User: How does this starting nanobody sit on its target, a VapC family toxin from Spirochaetaceae?

Target: MKYLFDTDSISTLLRSRPPRGLVDRISSVPASDQFISTITILEITYGAYKSPIPHKYLDFLERVVLPRVRVLDFDETAARMAGRIRADREREGRPIAPFDLQIAGIARANGCIVVTGNTRHFEGIAGLETENWIR

Nanobody: EVQLVESGGGLVQPGGSLRLSCAASGRTSSLFYMGWFRQAPGQEREFVALILLLFGDTDYSDSAKGRFTISRDNAKNTVYLQMNSLKPEDTGVYFCAALNAGPDFGWYWGQGTQVTVSS

Predicted starting complex, target first:
Amino acid sequence: MKYLFDTDSISTLLRSRPPRGLVDRISSVPASDQFISTITILEITYGAYKSPIPHKYLDFLERVVLPRVRVLDFDETAARMAGRIRADREREGRPIAPFDLQIAGIARANGCIVVTGNTRHFEGIAGLETENWIR
Amino acid sequence: EVQLVESGGGLVQPGGSLRLSCAASGRTSSLFYMGWFRQAPGQEREFVALILLLFGDTDYSDSAKGRFTISRDNAKNTVYLQMNSLKPEDTGVYFCAALNAGPDFGWYWGQGTQVTVSS
Repeated sequence: MKYLFDTDSISTLLRSRPPRGLVDRISSVPASDQFISTITILEITYGAYKSPIPHKYLDFLERVVLPRVRVLDFDETAARMAGRIRADREREGRPIAPFDLQIAGIARANGCIVVTGNTRHFEGIAGLETENWIR
Repeated sequence: EVQLVESGGGLVQPGGSLRLSCAASGRTSSLFYMGWFRQAPGQEREFVALILLLFGDTDYSDSAKGRFTISRDNAKNTVYLQMNSLKPEDTGVYFCAALNAGPDFGWYWGQGTQVTVSS
């Protein structure tokens, strides 16, 4: 089973007492099956350079996240899947936020389960499963 | 493997103070958090204090806040818990814990040190 963390899920390791469930699940899954997207790299980098202490967040990425997980790109296959997801969601009157859309496209393209605290954001996307490891 | 060795426990009167130490050895390069949990007889292990080793950010349980202070010496791979204004309900075995962020991700635990607060 391949798992793609959204930004908030993986960032929980930094911002609060790590939830027992999150730590237990990360420990139980092989590192080769744990992923983040380039969207998460974008979001952490953005947050770092908005912060008065950018090194805290950049070092979290470099020393905690990247040594454990593999990175997936928003490539052509992911973009094609994201385009279809966007069209379907707009037709349903349920638009999806741009970063969630890109994460969904990446997850579909790579056969990943999305690990998120906001499972409602991804609800009803065909061929996409979600899990919440935070609670 | 990471090994954690606690010291500094003992018997103290209510209102007293103790300083616990925890030295980490072995594969310490990827340690991300260190901290303290405690367990009273017949109780579940409960969170006391945690420090982010890289930047010194701290977190405390409600019962520890204002009375306990966690600190670190990264050169010695050691964390300390200064416990002030001790109460009988603070009695228990205090375990050092460390979260390893690297390939051996997970919590590592010490053997524990007894703290007894009684008059």

Expert: Numbering each chain sequentially, the binder's Phe32 in CDR1 and Phe105 in CDR3 cover a largely hydrophobic helical surface that includes target Leu13, Leu14, Val23 and Val64. In CDR2, Asp57 and Asp59 form salt bridges with target Lys56 and Arg17. All structures and outcomes here are model predictions, with no experiment behind them.

User: Binder Phe55, in CDR2, rests against target Lys56 and Asp59. What does p.Phe55Trp do?

Expert: It is predicted to be neutral, so the starting design remains the incumbent, the best so far. The mutant cannot be placed reliably, leaving the larger ring's contacts unknown.

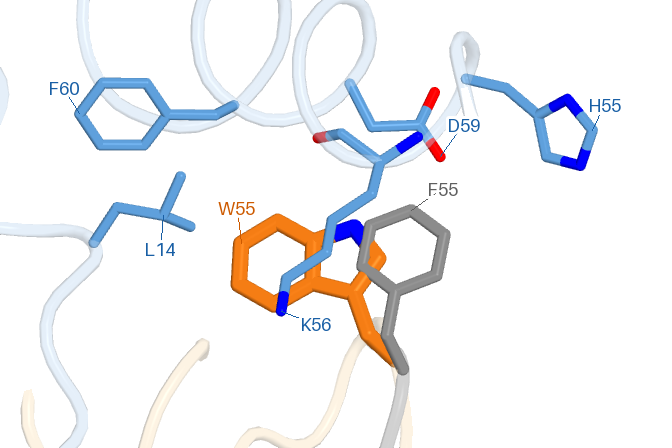
Binder p.Phe55Trp near target Lys56 and Asp59, with the old side chain gray, the new one orange and target residues blue. The close-ups each come from a single predicted structure, whose polar contacts are dashed; the discussion ignores those that don't recur across predictions.

User: Phe32 touches target Leu13, Leu14, Phe60 and Val64, and CDR2's Leu54 meets target Arg63. What about p.Phe32Lys with p.Leu54Ile and p.Phe55Leu?

Expert: This mutant ranks lower, and its position is uncertain. Putting a charge among greasy residues could be costly, but the three effects cannot be separated.

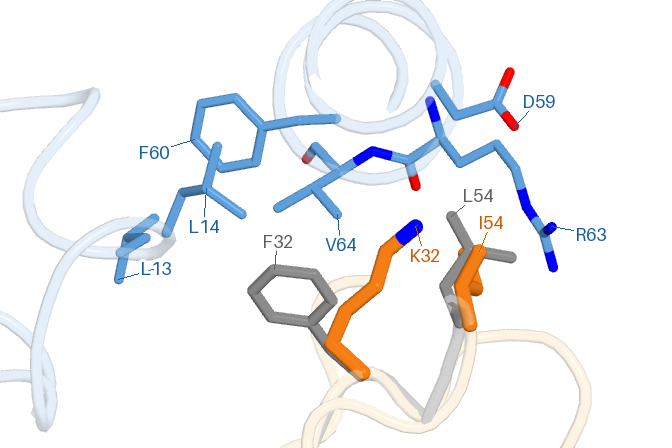
p.Phe32Lys and p.Leu54Ile overlaid on the earlier pose, near target Leu13, Phe60 and Arg63.

User: CDR2's Leu52 grazes target Leu14 and Lys56. In CDR3, Gly102 brushes target Arg68, to which Pro103's backbone hydrogen-bonds. How do p.Leu52Arg, p.Gly102Thr and p.Pro103Lys fare together?

Expert: The combination is predicted to be deleterious and yields no dependable structure. Replacing glycine and proline may reshape the loop, and the added positive charges may repel the target's own.

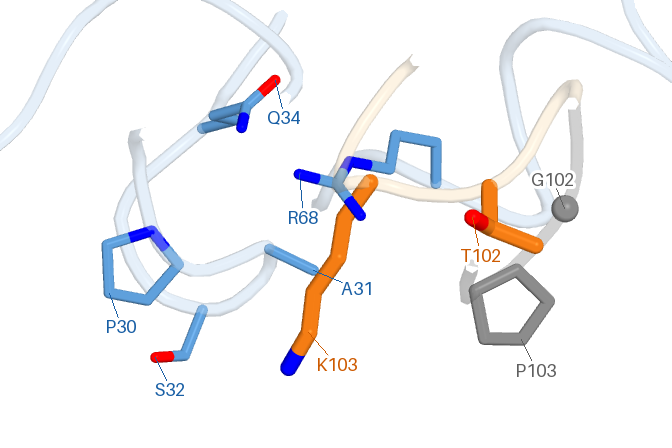
p.Pro103Lys and p.Gly102Thr overlaid on the earlier pose, near target Gln34 and Arg68.

User: Ala101, in CDR3, lies against target Val64. And p.Ala101Asp?

Expert: By the model, it is less likely to bind. Its placement is unresolved, but a carboxylate beside valine would probably shed water without gaining a partner.

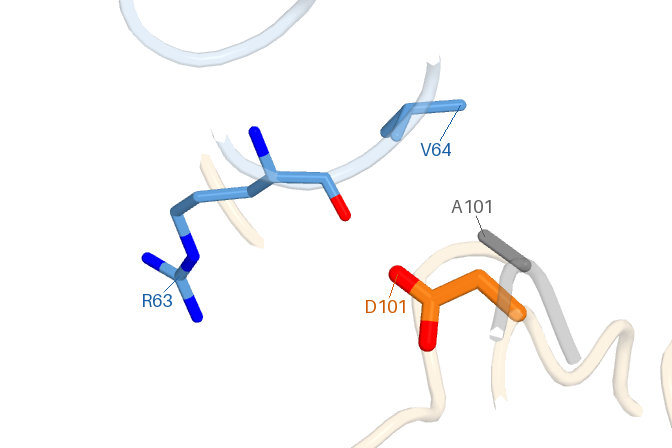
p.Ala101Asp overlaid on the earlier pose, near target Arg63 and Val64.

User: CDR3's Gly106 skims target Val23 and Ser27. What happens with p.Gly106Val?

Expert: The mutant ranks lower, with no trustworthy pose. The loop may need glycine's flexibility or small size next to Phe105.

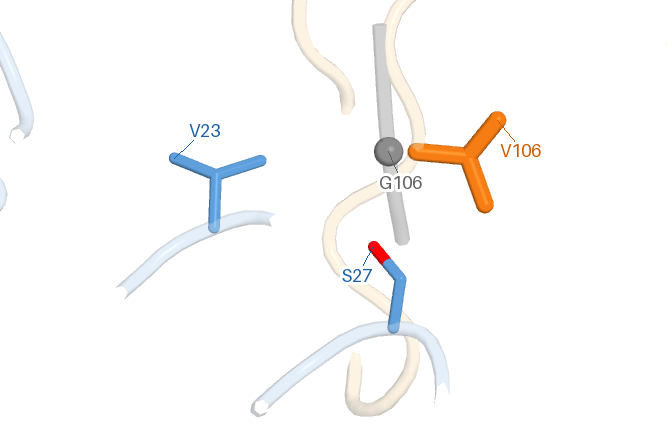
p.Gly106Val overlaid on the earlier pose, near target Val23 and Ser27.

User: CDR1's Tyr33 hydrogen-bonds to the backbone of target Leu13 and Leu14 and touches target Pro18. What if p.Tyr33Leu comes with p.Asp57Gln and p.Gly106Asp?

Expert: Together they are predicted to be deleterious, and the complex is poorly defined. Leucine's side chain cannot hydrogen-bond, glutamine cannot keep the salt bridge, and the glycine is gone, so any of them could contribute.

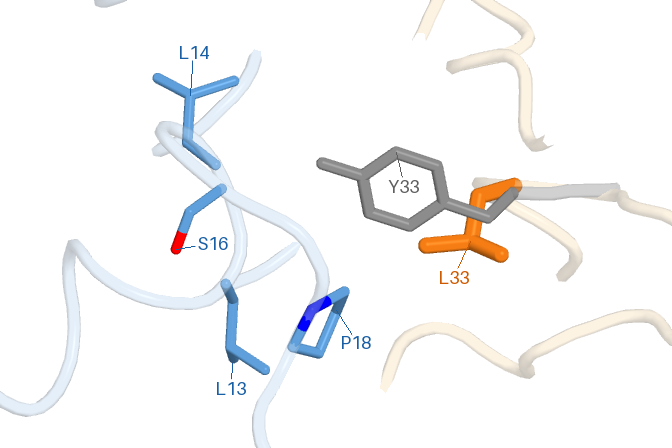
p.Tyr33Leu overlaid on the earlier pose, near target Leu13, Leu14 and Pro18.

User: Leu50, in CDR2, just reaches target Pro18. How does p.Leu50Val do alongside p.Phe32Ile and p.Phe55Pro?

Expert: It ranks below the incumbent, still the starting design. No reliable arrangement emerges, though losing two aromatic rings plausibly thins the packing.

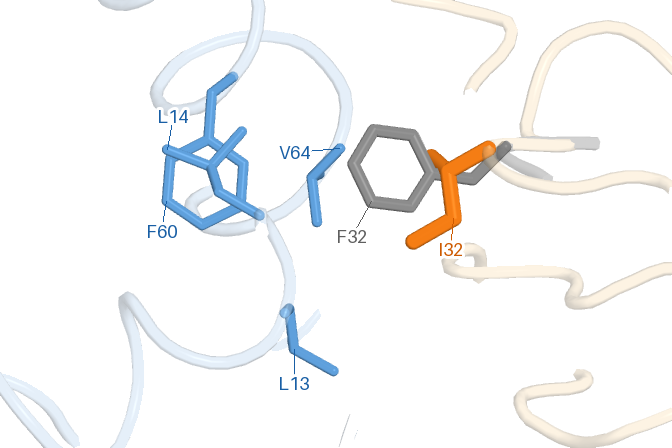
p.Phe32Ile near target Leu13, Leu14, Phe60 and Val64.

User: Tyr33 bonds to the target backbone, Leu54 meets target Arg63, and Ala101 meets target Val64. What about p.Tyr33Arg, p.Leu54Phe and p.Ala101Gly?

Expert: This mutant ranks far higher and becomes the incumbent. Arg33 hydrogen-bonds to the backbone of target Leu13, Arg15 and Ser16. Phe54 lies against target Phe60, Arg63 and Val64, while Gly101 keeps only slight contact with that valine. Binder Ser29 and Ser30 gain hydrogen bonds to target Arg63, although Phe105 loses one to target Ser27.

Arginine's several donors probably suit the exposed carbonyls, and phenylalanine may cover more hydrophobic surface, but no single mutation can take the credit.

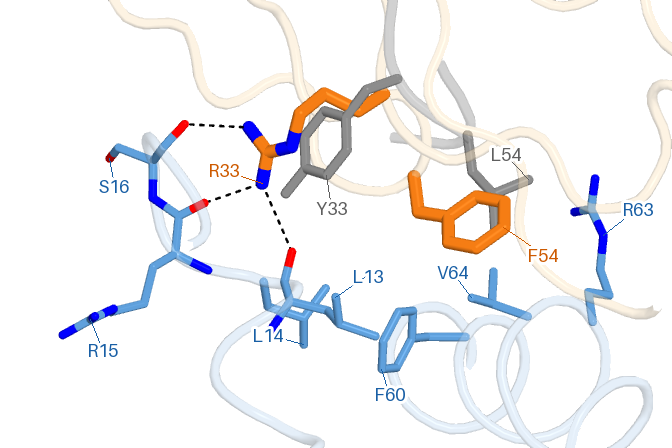
p.Tyr33Arg and p.Leu54Phe near target Leu13, Arg15, Ser16, Phe60, Arg63 and Val64.

User: Phe105 nestles among target Leu13, Val23, Ile26, Ser27 and Arg68. What does p.Phe105Glu do?

Expert: The model finds it far less likely to bind and cannot settle on a pose. The ring probably acts as a hydrophobic anchor, which a charged side chain cannot replace even with an arginine nearby.

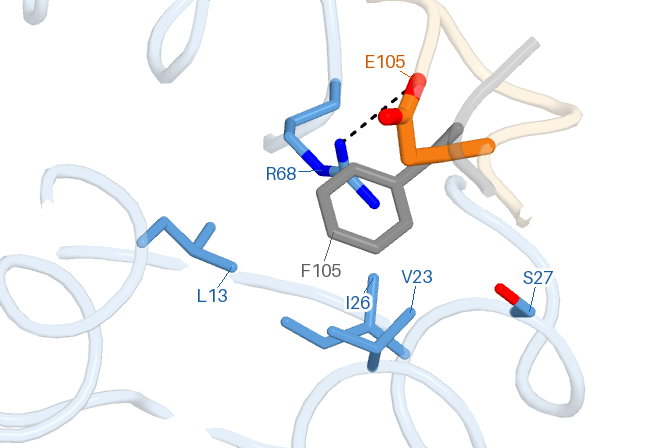
p.Phe105Glu near target Leu13, Val23, Ile26, Ser27 and Arg68.

User: Phe32 now contacts target Leu13 and Val64. And p.Phe32Trp?

Expert: It ranks lower. Tryptophan keeps both contacts and adds target Phe60, while binder Leu52 loses target Leu14. The bulkier ring may disturb its neighbors, but the contacts give no clear explanation.

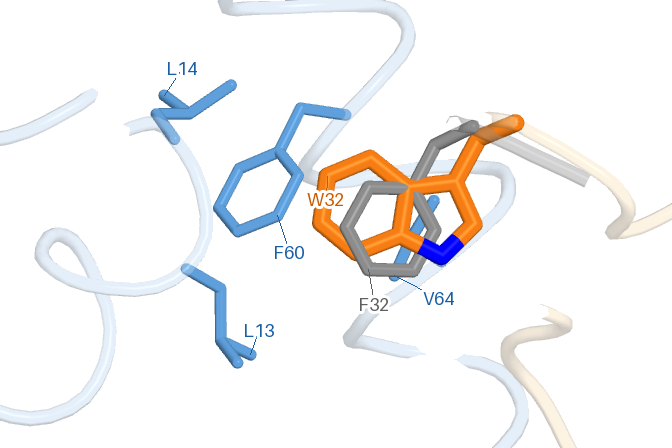
p.Phe32Trp near target Leu13, Leu14, Phe60 and Val64.

User: In the incumbent, Phe55 lies against target Ile53, Lys56 and Tyr57. How does p.Phe55Tyr fare?

Expert: It is predicted to be beneficial and is carried forward. Tyr55 touches target Ile53, His55 and Lys56. Phe105 regains its bond to target Ser27, while Arg33 loses its bond to target Leu13. A hydroxyl may suit this fairly polar edge, though no new hydrogen bond from it appears.

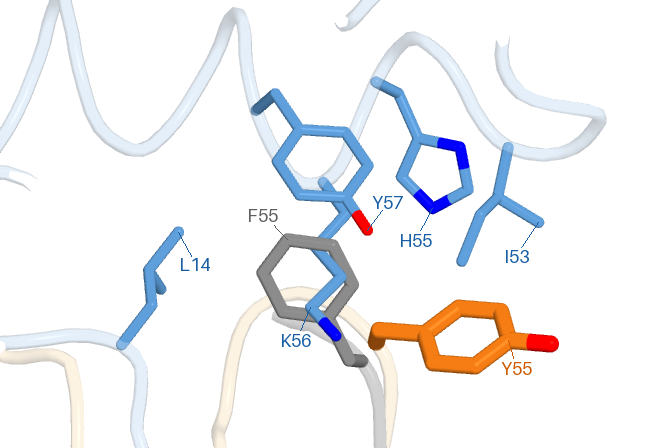
p.Phe55Tyr near target Ile53, His55, Lys56 and Tyr57.

User: Leu52 now sits against target Leu14 and Lys56. What about p.Leu52Tyr?

Expert: The mutant ranks higher, making it the new incumbent. Tyr52 keeps both contacts and hydrogen-bonds to the backbone of target Lys56, so it likely helps by combining packing with a polar attachment. Elsewhere, Arg33 loses its bond to target Ser16, and Leu99 leaves target Val23.

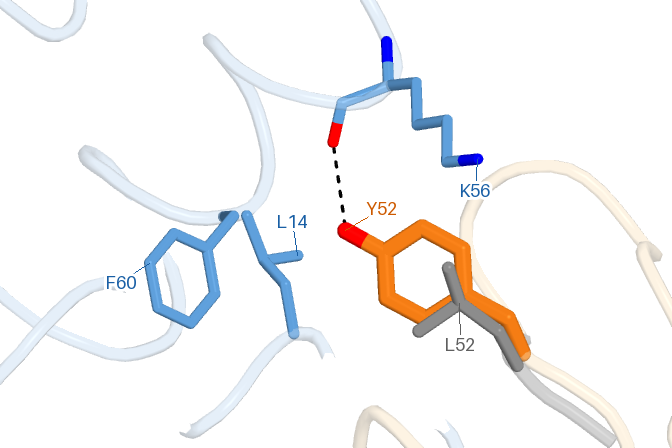
p.Leu52Tyr near target Leu14, Lys56 and Phe60.

User: That leaves CDR3's Leu99 on target Pro18. What does p.Leu99Ile do?

Expert: The change is predicted to be deleterious. Isoleucine touches both target Pro18 and Val23, but binder Asp59 loses a hydrogen bond to target Ser16. The different shape may shift the binder slightly.

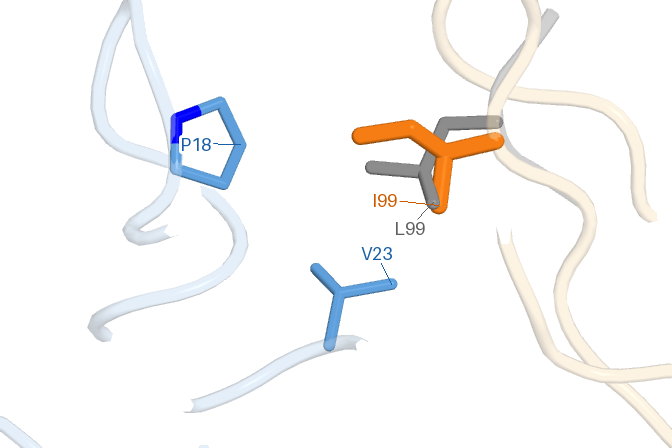
p.Leu99Ile near target Pro18 and Val23.

User: And p.Leu99Phe at that same spot?

Expert: It ranks far lower. The ring trades target Pro18 for Val23, while binder Phe32 loses target Leu13 and binder Trp107 loses target Val23. Both replacements suggest that leucine's shape matters more than hydrophobicity alone.

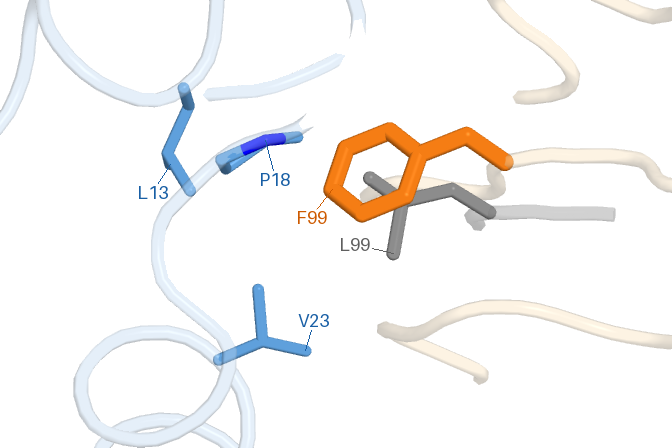
p.Leu99Phe near target Leu13, Pro18 and Val23.

User: Asp57 still pairs with target Lys56. What happens with p.Asp57Arg?

Expert: This mutant is much less likely to bind, by the model. The salt bridge disappears, Arg57 only grazes target Ser16, and binder Asp59 loses its bond to that serine. Charge reversal probably turns attraction into repulsion.

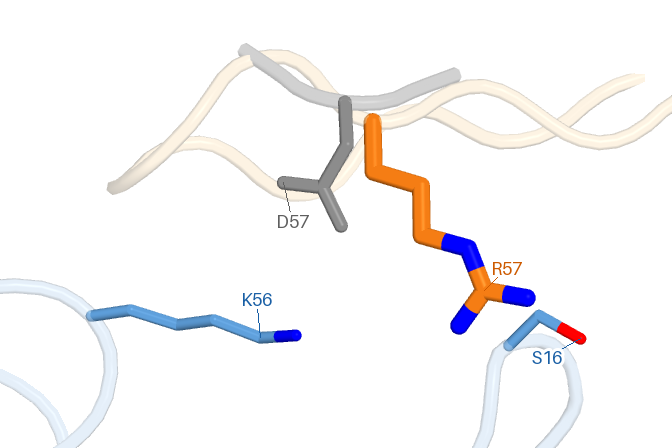
p.Asp57Arg near target Ser16 and Lys56.

User: CDR1's Ser30 hydrogen-bonds to the backbone of target Arg63. How about p.Ser30Met?

Expert: It ranks below the incumbent. Methionine reaches target Pro67 but lacks the hydroxyl, and the new packing apparently fails to repay the lost bond.

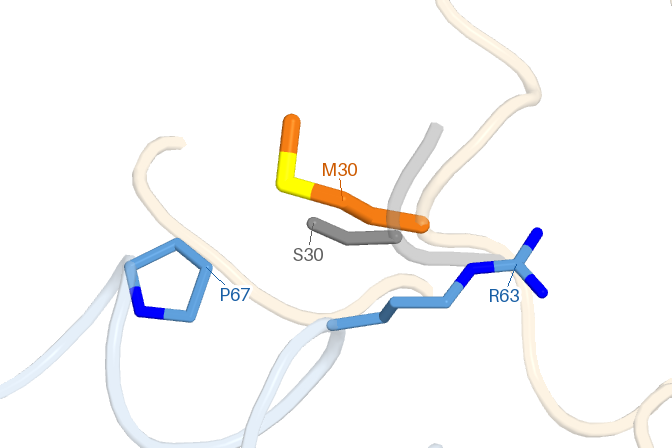
p.Ser30Met near target Arg63 and Pro67.

User: Which design is best overall?

Expert: The one carrying p.Tyr33Arg, p.Leu52Tyr, p.Leu54Phe, p.Phe55Tyr and p.Ala101Gly. It ranks far higher than the start, and its predicted interface is confident.

Sequence: EVQLVESGGGLVQPGGSLRLSCAASGRTSSLFRMGWFRQAPGQEREFVALIYLFYGDTDYSDSAKGRFTISRDNAKNTVYLQMNSLKPEDTGVYFCAALNGGPDFGWYWGQGTQVTVSS

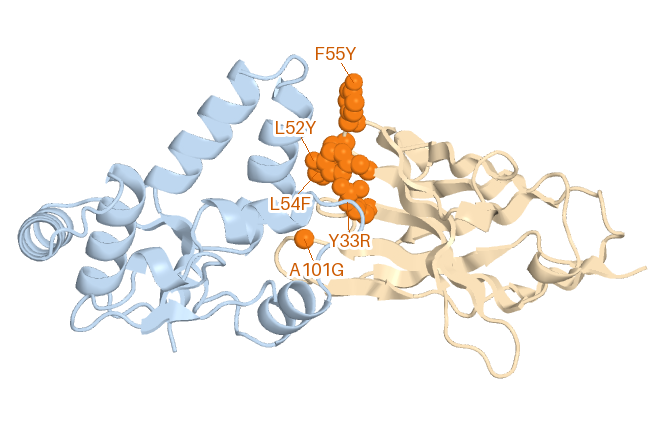
The whole final complex, with the target pale blue, the binder pale orange and side chains that differ from the start as orange spheres.

User: So what does this target want from a binder?

Expert: The predictions favor well-fitted aromatic rings on the target's helices: Phe105 among target Leu13, Val23 and Ile26, Phe32 on target Leu13 and Val64, and tyrosines at binder positions 52 and 55 around target Lys56. They also favor Arg33 against the target backbone, Phe54 on target Phe60 and Gly101, though only as a tested group.

Around that core, the preferred design keeps acidic Asp57 and Asp59 opposite target Lys56 and Arg17, Ser30's hydroxyl for the backbone of target Arg63, leucine at 99 and glycine at 106. The predictions argue against negative charge at binder positions 101 and 105, positive charge at 57, and extra bulk at 32 and 99.